The target is a hemerythrin domain-containing protein from a Planctomycetota bacterium.

Target sequence: MDAIQLLKRDHDQFRALLEKLEETSDRAIKARSALFHSLKAELVAHETIEEEILYPTMAEHRSAEDIVAHSYEEHHVIDVLLDELETLSFEDEAWSAKAHVLKENLEHHLEDEEEDLFPKALRLLSAEERADLGDEMEERQDEVLEAAVAHPHARVDKPR

Starting binder sequence: MAAVAAIILTVALITNSTTFYGIAYYLVNGPNDDEDDDLLLVKLFFDFLPMQLEQYRERRRRRR

In silico complex, binder last:
């Protein structure tokens, strides 16, 4: 699969999960838990394949260094928000407010990638290179998702 | 509710869907004090089904 096509598919999944999560009542604890942990698992796997595979490949090109550095920092913000949401009770009023902040930050990150990072990747990488990266990324994504499903409450943001 | 969760779990394994896995998991393992929450989980399964099937068909089309 083309690496960029894989990532755009993930972006569609994130948007669907965010929409349903926002629509979910603070009294619907099971539904909120299912949606949040699916979003978290999918985000962790998505960030992992970008940070391990796509971003290092793009950073070999000087013209992509700043975009890649910016993307790493956006991931860090999202990771912090995911950990804070994991700590709060799902029925807490602050949970809904922080979930909205997560939604805003995640949507901004998706838009930055779709408007800047992905077009740059299409310009810098051949179709063959993107297909090879996509195959590697898909395999790695399956591994990370399996681990994330097994440990749904694990911290996302690693201490430095 | 066990039969419903088993069906959803089967579909989750076929489609490789974390969303369906989570739905099945909380139908079985969540607190069983709110039938409306269980109904919402089932509604979410159907809400996501078209997207998950489209992603599954895409993966099959690419494979040999």
């Amino acid at each position: 699969m083309d690496a960029i096509q894989l990532l755009k598919r993930d972006h569609d999944q994130f948007r669907a999960l965010l929409e349903k999560l926002e629509e979910t009542s603070d009294r619907a604890i099971k539904a909120r838990s299912a949606l949040f942990h699916s979003l978290k698992a999918e985000l962790v796997a998505h960030e992992t394949i970008e940070e391990e595979i796509l971003y290092p490949t793009m950073a070999e090109h000087r013209s992509a260094e700043d975009i890649v550095a910016h993307s790493y920092e956006e991931h860090h913000v999202i990771d912090v928000l995911l950990d804070e949401l994991e700590t709060l009770s799902f029925e807490d009023e602050a949970w809904s407010a922080k979930a909205h902040v997560l939604k805003e930050n995640l949507e901004h990150h998706l838009e930055d990638e779709e408007e800047d990072l992905f077009p740059k990747a299409l310009r810098l990488l051949s179709a063959e290179e993107r297909a090879d990266l996509g195959d590697e990324m898909e395999e790695r994504q399956d591994e990370v998702l399996e681990a994330a499903v097994a440990h749904p409450h694990a911290r996302v943001d690693k201490p430095r | 509710m066990a039969a419903v969760a088993a069906i959803i779990l089967t579909v989750a394994l076929i489609t490789n869907s974390t969303t369906f896995y989570g739905i099945a998991y909380y139908l079985v393992n969540g607190p069983n004090d709110d039938e409306d929450d269980d109904l919402l989980l089932v509604k979410l399964f159907f809400d996501f089904l078209p997207m998950q099937l489209e992603q599954y068909r895409e993966r099959r089309r690419r494979r040999r």

All structures and outcomes here are computed predictions of the binding interface, not measurements.

## Design 1: positions 31 and 51

What happens when the binder takes P to D at position 31 and M to F at position 51? P31, in a loop, rests against target K30, while M51, in helix 3, lies against target Q13 and A16.

Result: The design ranks far worse than the starting sequence, and no reliable complex is predicted. The loop may need proline's stiffness, or the aromatic ring may fit poorly; the pair does not separate these possibilities.

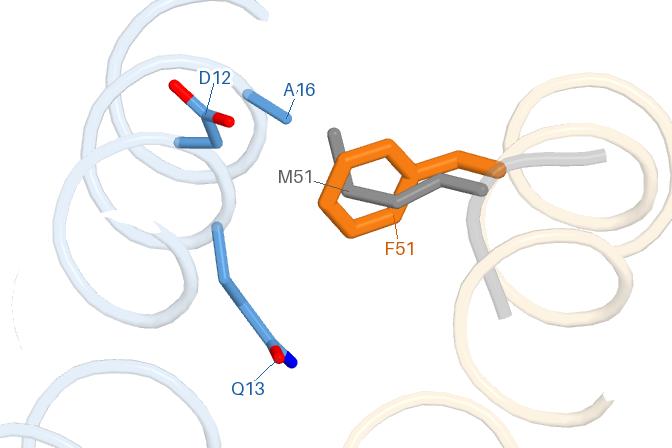
M to F at position 51 beside target D12, Q13 and A16, with the old side chain gray, the new one orange and target residues blue. Throughout, dashed lines are the polar contacts of just the one model drawn; the text counts only contacts that most of the models share.

## Design 2: position 48

How does F to R at position 48 fare? Binder F48, in helix 3, sits among target A16, L17, K20 and L35.

Result: It ranks far worse, with no dependable placement on the target. Arginine probably brings an unwelcome charge into a largely nonpolar patch, next to a lysine that is also positive.

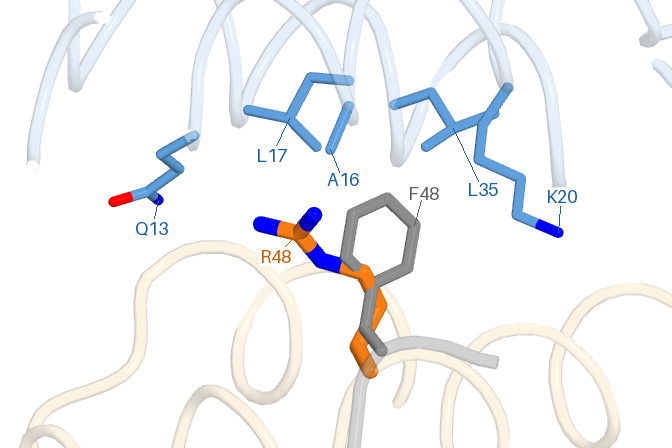
F to R at position 48, with target Q13, A16, L17, K20 and L35.

## Design 3: positions 23 and 44

What follows from I to Y at position 23 and L to N at position 44? Binder I23, in helix 2, only grazes target A34. L44, in helix 3, contacts target K20, A31 and L35.

Result: The pair ranks far worse and leaves the binding mode uncertain. Asparagine is a poor match for nonpolar neighbors, though the bulkier tyrosine could also be responsible.

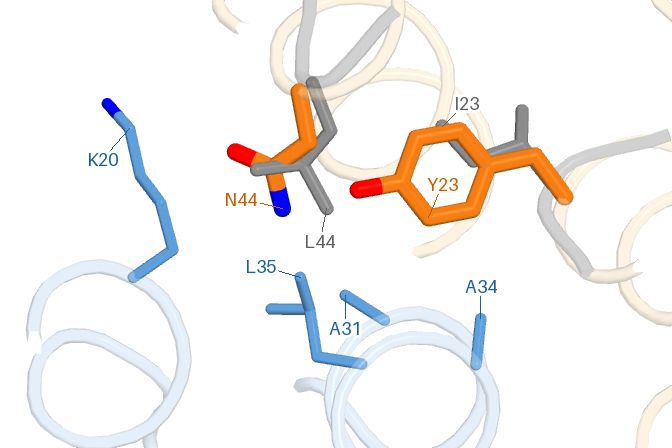
L to N at position 44 and I to Y at position 23, with target K20, A31, A34 and L35.

## Design 4: positions 16 and 38

What do N to R at position 16 and D to M at position 38 do? The binder's loop residue N16 brushes target D142, and D38, in helix 3, forms a salt bridge with target K30.

Result: This design ranks better and becomes the parent sequence, the one later mutations build on. R16 makes salt bridges with target D142 and E146, and M38 lies against K30. Binder Y26 and N29 also gain backbone hydrogen bonds to K30. Arginine's reach toward an acidic patch plausibly helps, but either mutation could account for the gain.

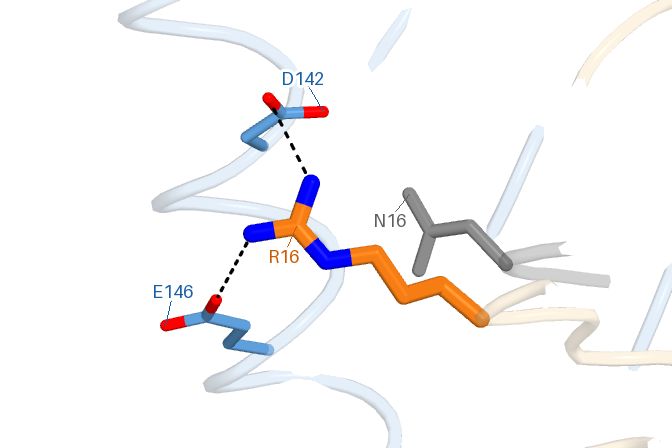
N to R at position 16, with target D142 and E146.

## Design 5: position 51

How does M to L at position 51 compare? In the parent sequence, M51 touches target Q13 and A16.

Result: This single mutation ranks far worse. L51 keeps Q13 but loses A16, and a new salt bridge from binder R59 to target D142 does not compensate. Methionine's flexible, unbranched chain seems to suit this surface, which would also fit the outcome with phenylalanine.

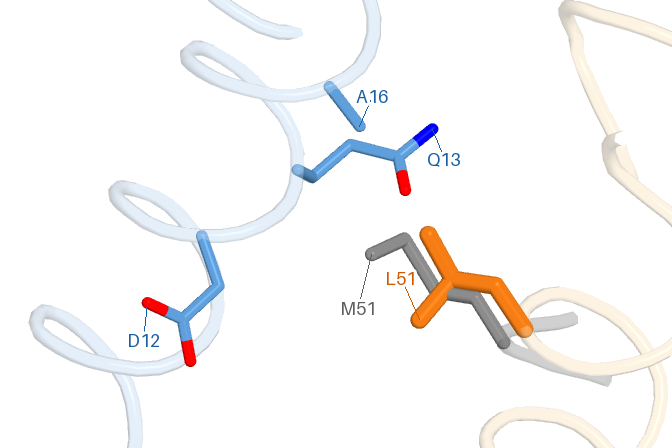
M to L at position 51, with target D12, Q13 and A16.

## Design 6: positions 41 and 52

What comes of L to Y at position 41 and Q to E at position 52, both in helix 3? Binder L41 leans on target K30 and A31, while Q52 now has only marginal contact with target Q13.

Result: No trustworthy complex emerges, and the design ranks far worse. Tyrosine may crowd a snug site, or glutamate's charge may be unfavorable at the interface.

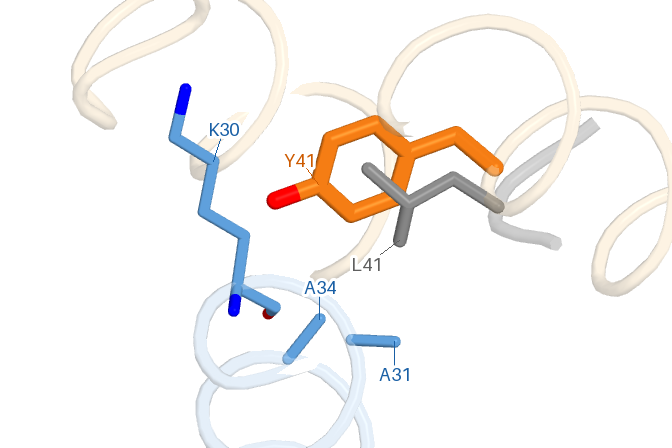
L to Y at position 41, with target K30, A31 and A34.

## Design 7: position 48

What is the effect of F to Y at position 48? The mutation adds a hydroxyl to the ring lying among target A16, L17, K20 and L35.

Result: It ranks far worse, and the model cannot place the binder with confidence. Together with the arginine outcome, this suggests a site with little tolerance for polar groups or extra length.

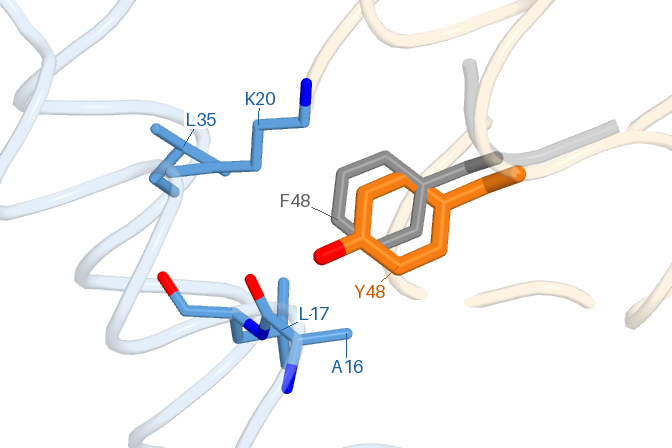
F to Y at position 48, with target A16, L17, K20 and L35.

## Design 8: positions 34 and 37

How do D to H at position 34 and D to E at position 37 fare? The binder's loop residue D34 has no consistent target contact. D37, in helix 3, touches target A28 and K30 and hydrogen bonds to the backbone of I29, K30 and A31.

Result: The design ranks far worse than the parent sequence. H34 finds no steady partner either. E37 keeps most contacts but loses the bond to A31, so its extra carbon may misalign the carboxylate with the backbone NH groups. Histidine's share is unknown.

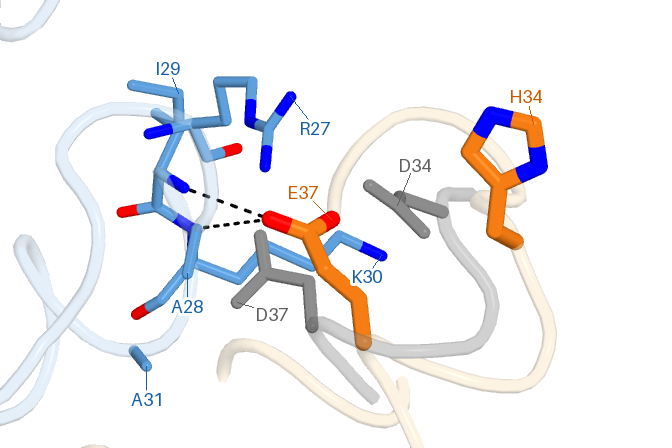
D to E at position 37 and D to H at position 34, with target R27, A28, I29, K30 and A31.

## Design 9: positions 37 and 52

What about D to T at position 37 with Q to K at position 52? Binder D37 holds the target backbone from I29 to A31, and Q52 skims target Q13.

Result: The ranking is far worse, with no credible bound arrangement. Threonine probably cannot reproduce the carboxylate's hydrogen bonds, although the new lysine may also contribute.

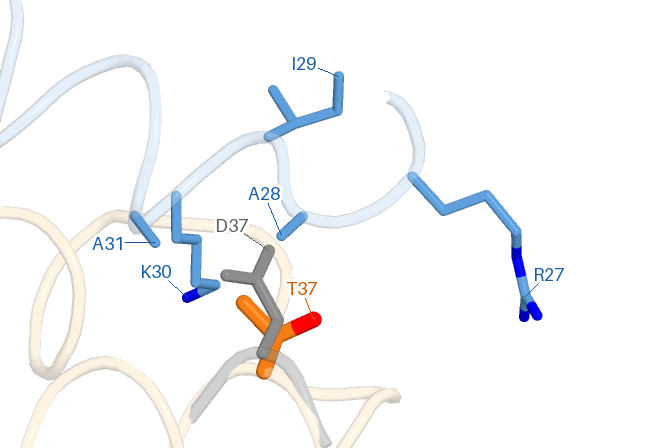
D to T at position 37, laid onto the parent sequence's pose, with target R27, A28, I29, K30 and A31.

## Design 10: positions 16 and 40

What happens with R to L at position 16 and L to I at position 40? Binder R16 pairs with target D142 and E146, and L40, in helix 3, touches target A31.

Result: These mutations rank far worse, and the predicted complex is unreliable. Leucine cannot form salt bridges, but the starting binder docks without arginine here, so isoleucine's branching near the backbone may matter too.

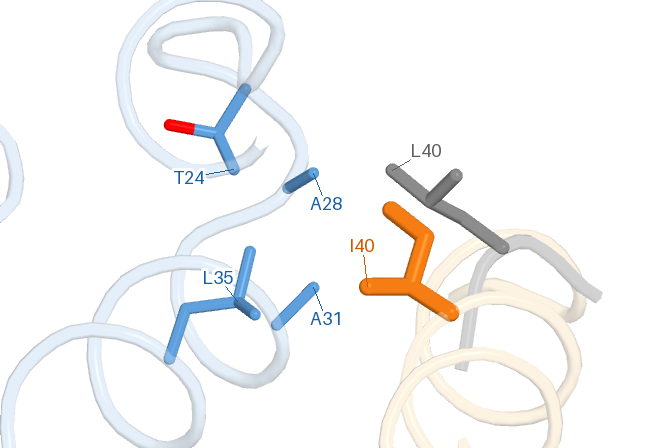
L to I at position 40, with target T24, A28, A31 and L35.

## Design 11: position 30

How does G to H at position 30 turn out? Binder G30 lies in a loop, just within reach of target K30.

Result: It ranks far worse and gives no convincing pose. That faint contact does not explain the loss; the loop may need a backbone shape that glycine adopts most easily.

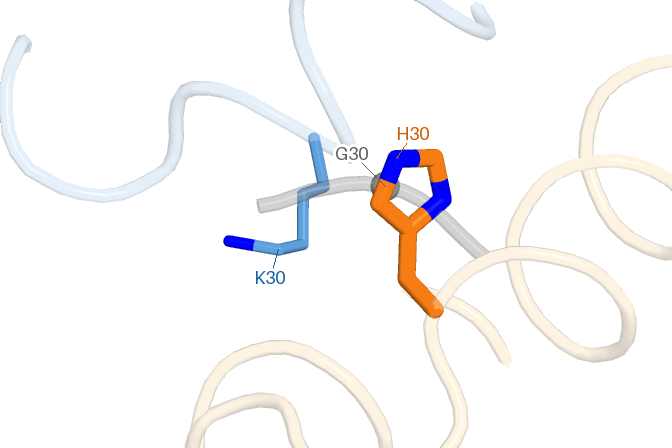
G to H at position 30, with target K30.

## Design 12: positions 22 and 29

What follows from G to A at position 22 and N to A at position 29? Binder G22, in helix 2, scarcely reaches target A34. The loop residue N29 makes a backbone hydrogen bond with target K30.

Result: The pair ranks better and becomes the parent sequence. A22 settles against target A34, and A29 keeps the backbone bond. Binder T19 gains a hydrogen bond to target Q13, while Y26 loses its packing against K30. Alanine may fill a gap and steady helix 2, though neither mutation is tested alone.

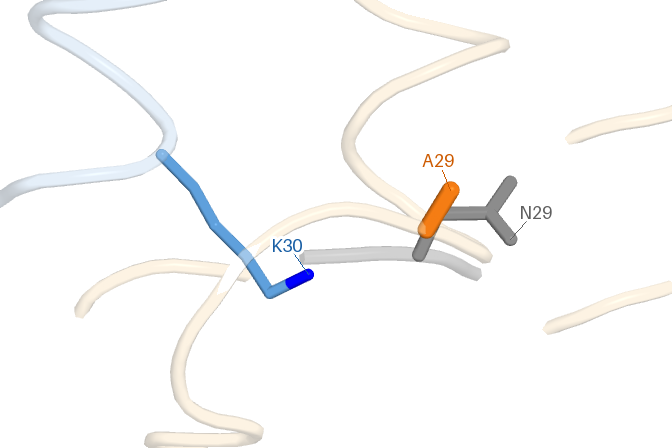
N to A at position 29, with target K30.

## Design 13: positions 32 and 44

What do N to P at position 32 and L to M at position 44 bring? The binder's loop residue N32 lightly touches target I29, K30 and E91, while L44 contacts target K20, A31 and L35.

Result: This design ranks worse. M44 keeps the same partners, but P32 has no lasting contact. Binder P31 gains contact with target I29 and K30, E58 forms a salt bridge with target R9, and M38 loses K30. Proline may reshape the loop, or methionine may fit less snugly than leucine.

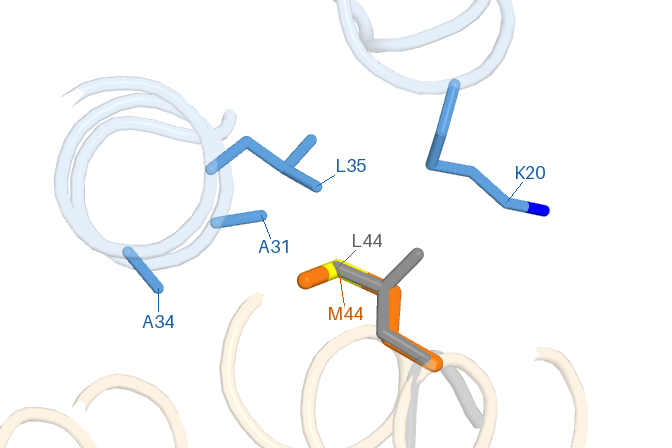
L to M at position 44, with target K20, A31, A34 and L35.

## Design 14: position 22

What is the effect of A to F at position 22? The methyl group of binder A22 touches only target A34.

Result: The design ranks better and becomes the parent sequence. F22 keeps A34 and also reaches target H37, S38, V149 and P152. The gain belongs to this mutation, probably because the ring fills space that glycine and alanine leave open.

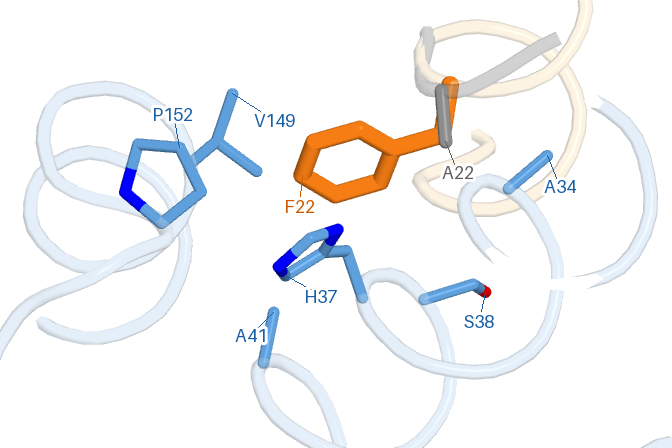
A to F at position 22, with target A34, H37, S38, A41, V149 and P152.

## Design 15: positions 22 and 41

How do F to G at position 22 and L to A at position 41 compare? Binder F22 spans target A34, H37, S38, V149 and P152, and L41 rests on target K30 and A31.

Result: They rank far worse, with no well-supported complex. Both remove nonpolar surface. Earlier designs dock with G22, so shortening L41 probably contributes.

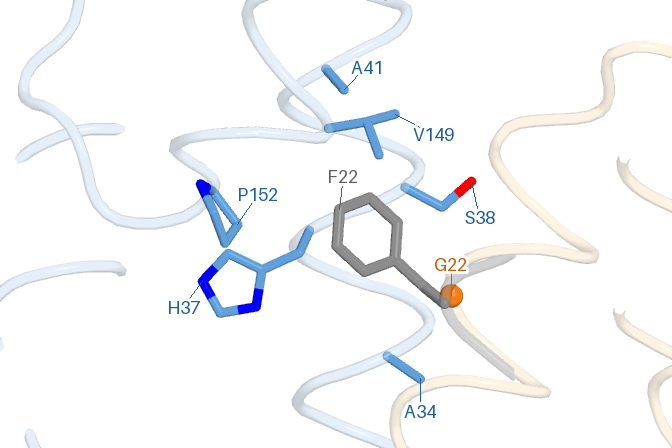
F to G at position 22, with target A34, H37, S38, A41, V149 and P152.

## Design 16: positions 37 and 44

What comes of D to N at position 37 and L to Y at position 44? Binder D37 bonds to the backbone of target I29, K30 and A31, while L44 now touches target K20 and L35.

Result: The design ranks worse. N37 loses the bond to I29. Y44 keeps leucine's partners, adds A31 and hydrogen bonds to target T24. A neutral amide may hold the backbone less well than a carboxylate, but tyrosine's bulk could also carry a cost.

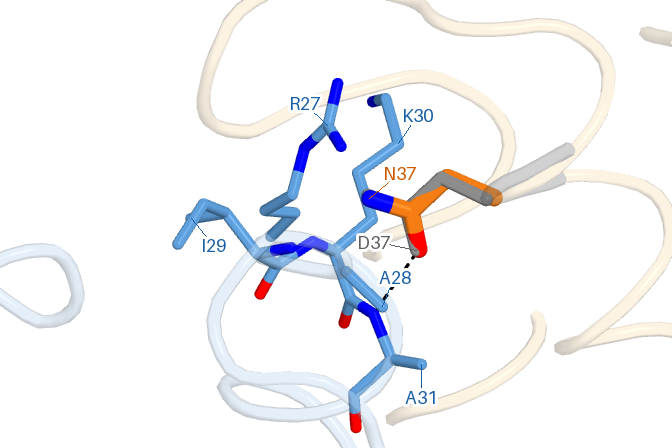
D to N at position 37, with target R27, A28, I29, K30 and A31.

## What this target wants

Design 14 is the best overall, ranking far better than the start with a confidently predicted interface. It carries R16, F22, A29 and M38.

Final binder sequence: MAAVAAIILTVALITRSTTFYFIAYYLVAGPNDDEDDMLLLVKLFFDFLPMQLEQYRERRRRRR

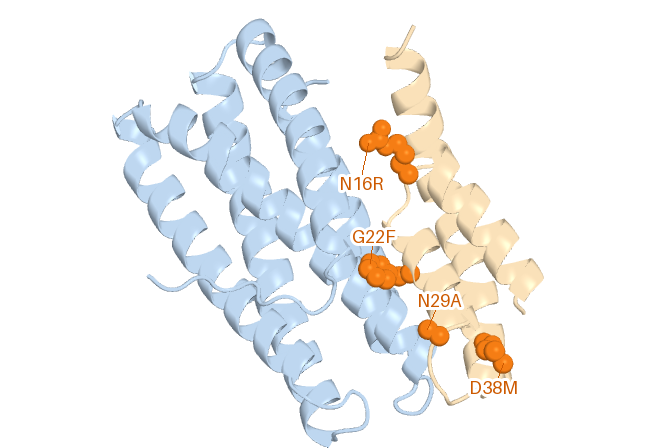
The whole final complex, with the target pale blue, the binder pale orange and side chains that differ from the start as orange spheres.

The predictions favor a nonpolar face on binder helix 3, with phenylalanine at 48 against target A16, L17, K20 and L35, and flexible methionine at 51 over Q13 and A16. On helix 2, they favor phenylalanine at 22, between target H37 and V149. Single mutations support each of these choices, as well as glycine at 30.

Paired mutations give less certain support for leucines at 40, 41 and 44, a short carboxylate at 37 facing the target's I29 to A31 backbone, and arginine at 16 near target D142. Binder T18, T19, D47 and Q55 supply polar contacts with target E42, S38, K20 and Q13, respectively, but are never varied.

The predictions argue against polar groups at 48, leucine at 51, histidine at 30 and, more tentatively, replacing D37 or the interface leucines. Even modest swaps can rank far worse, so similar chemistry is no guarantee of a similar fit.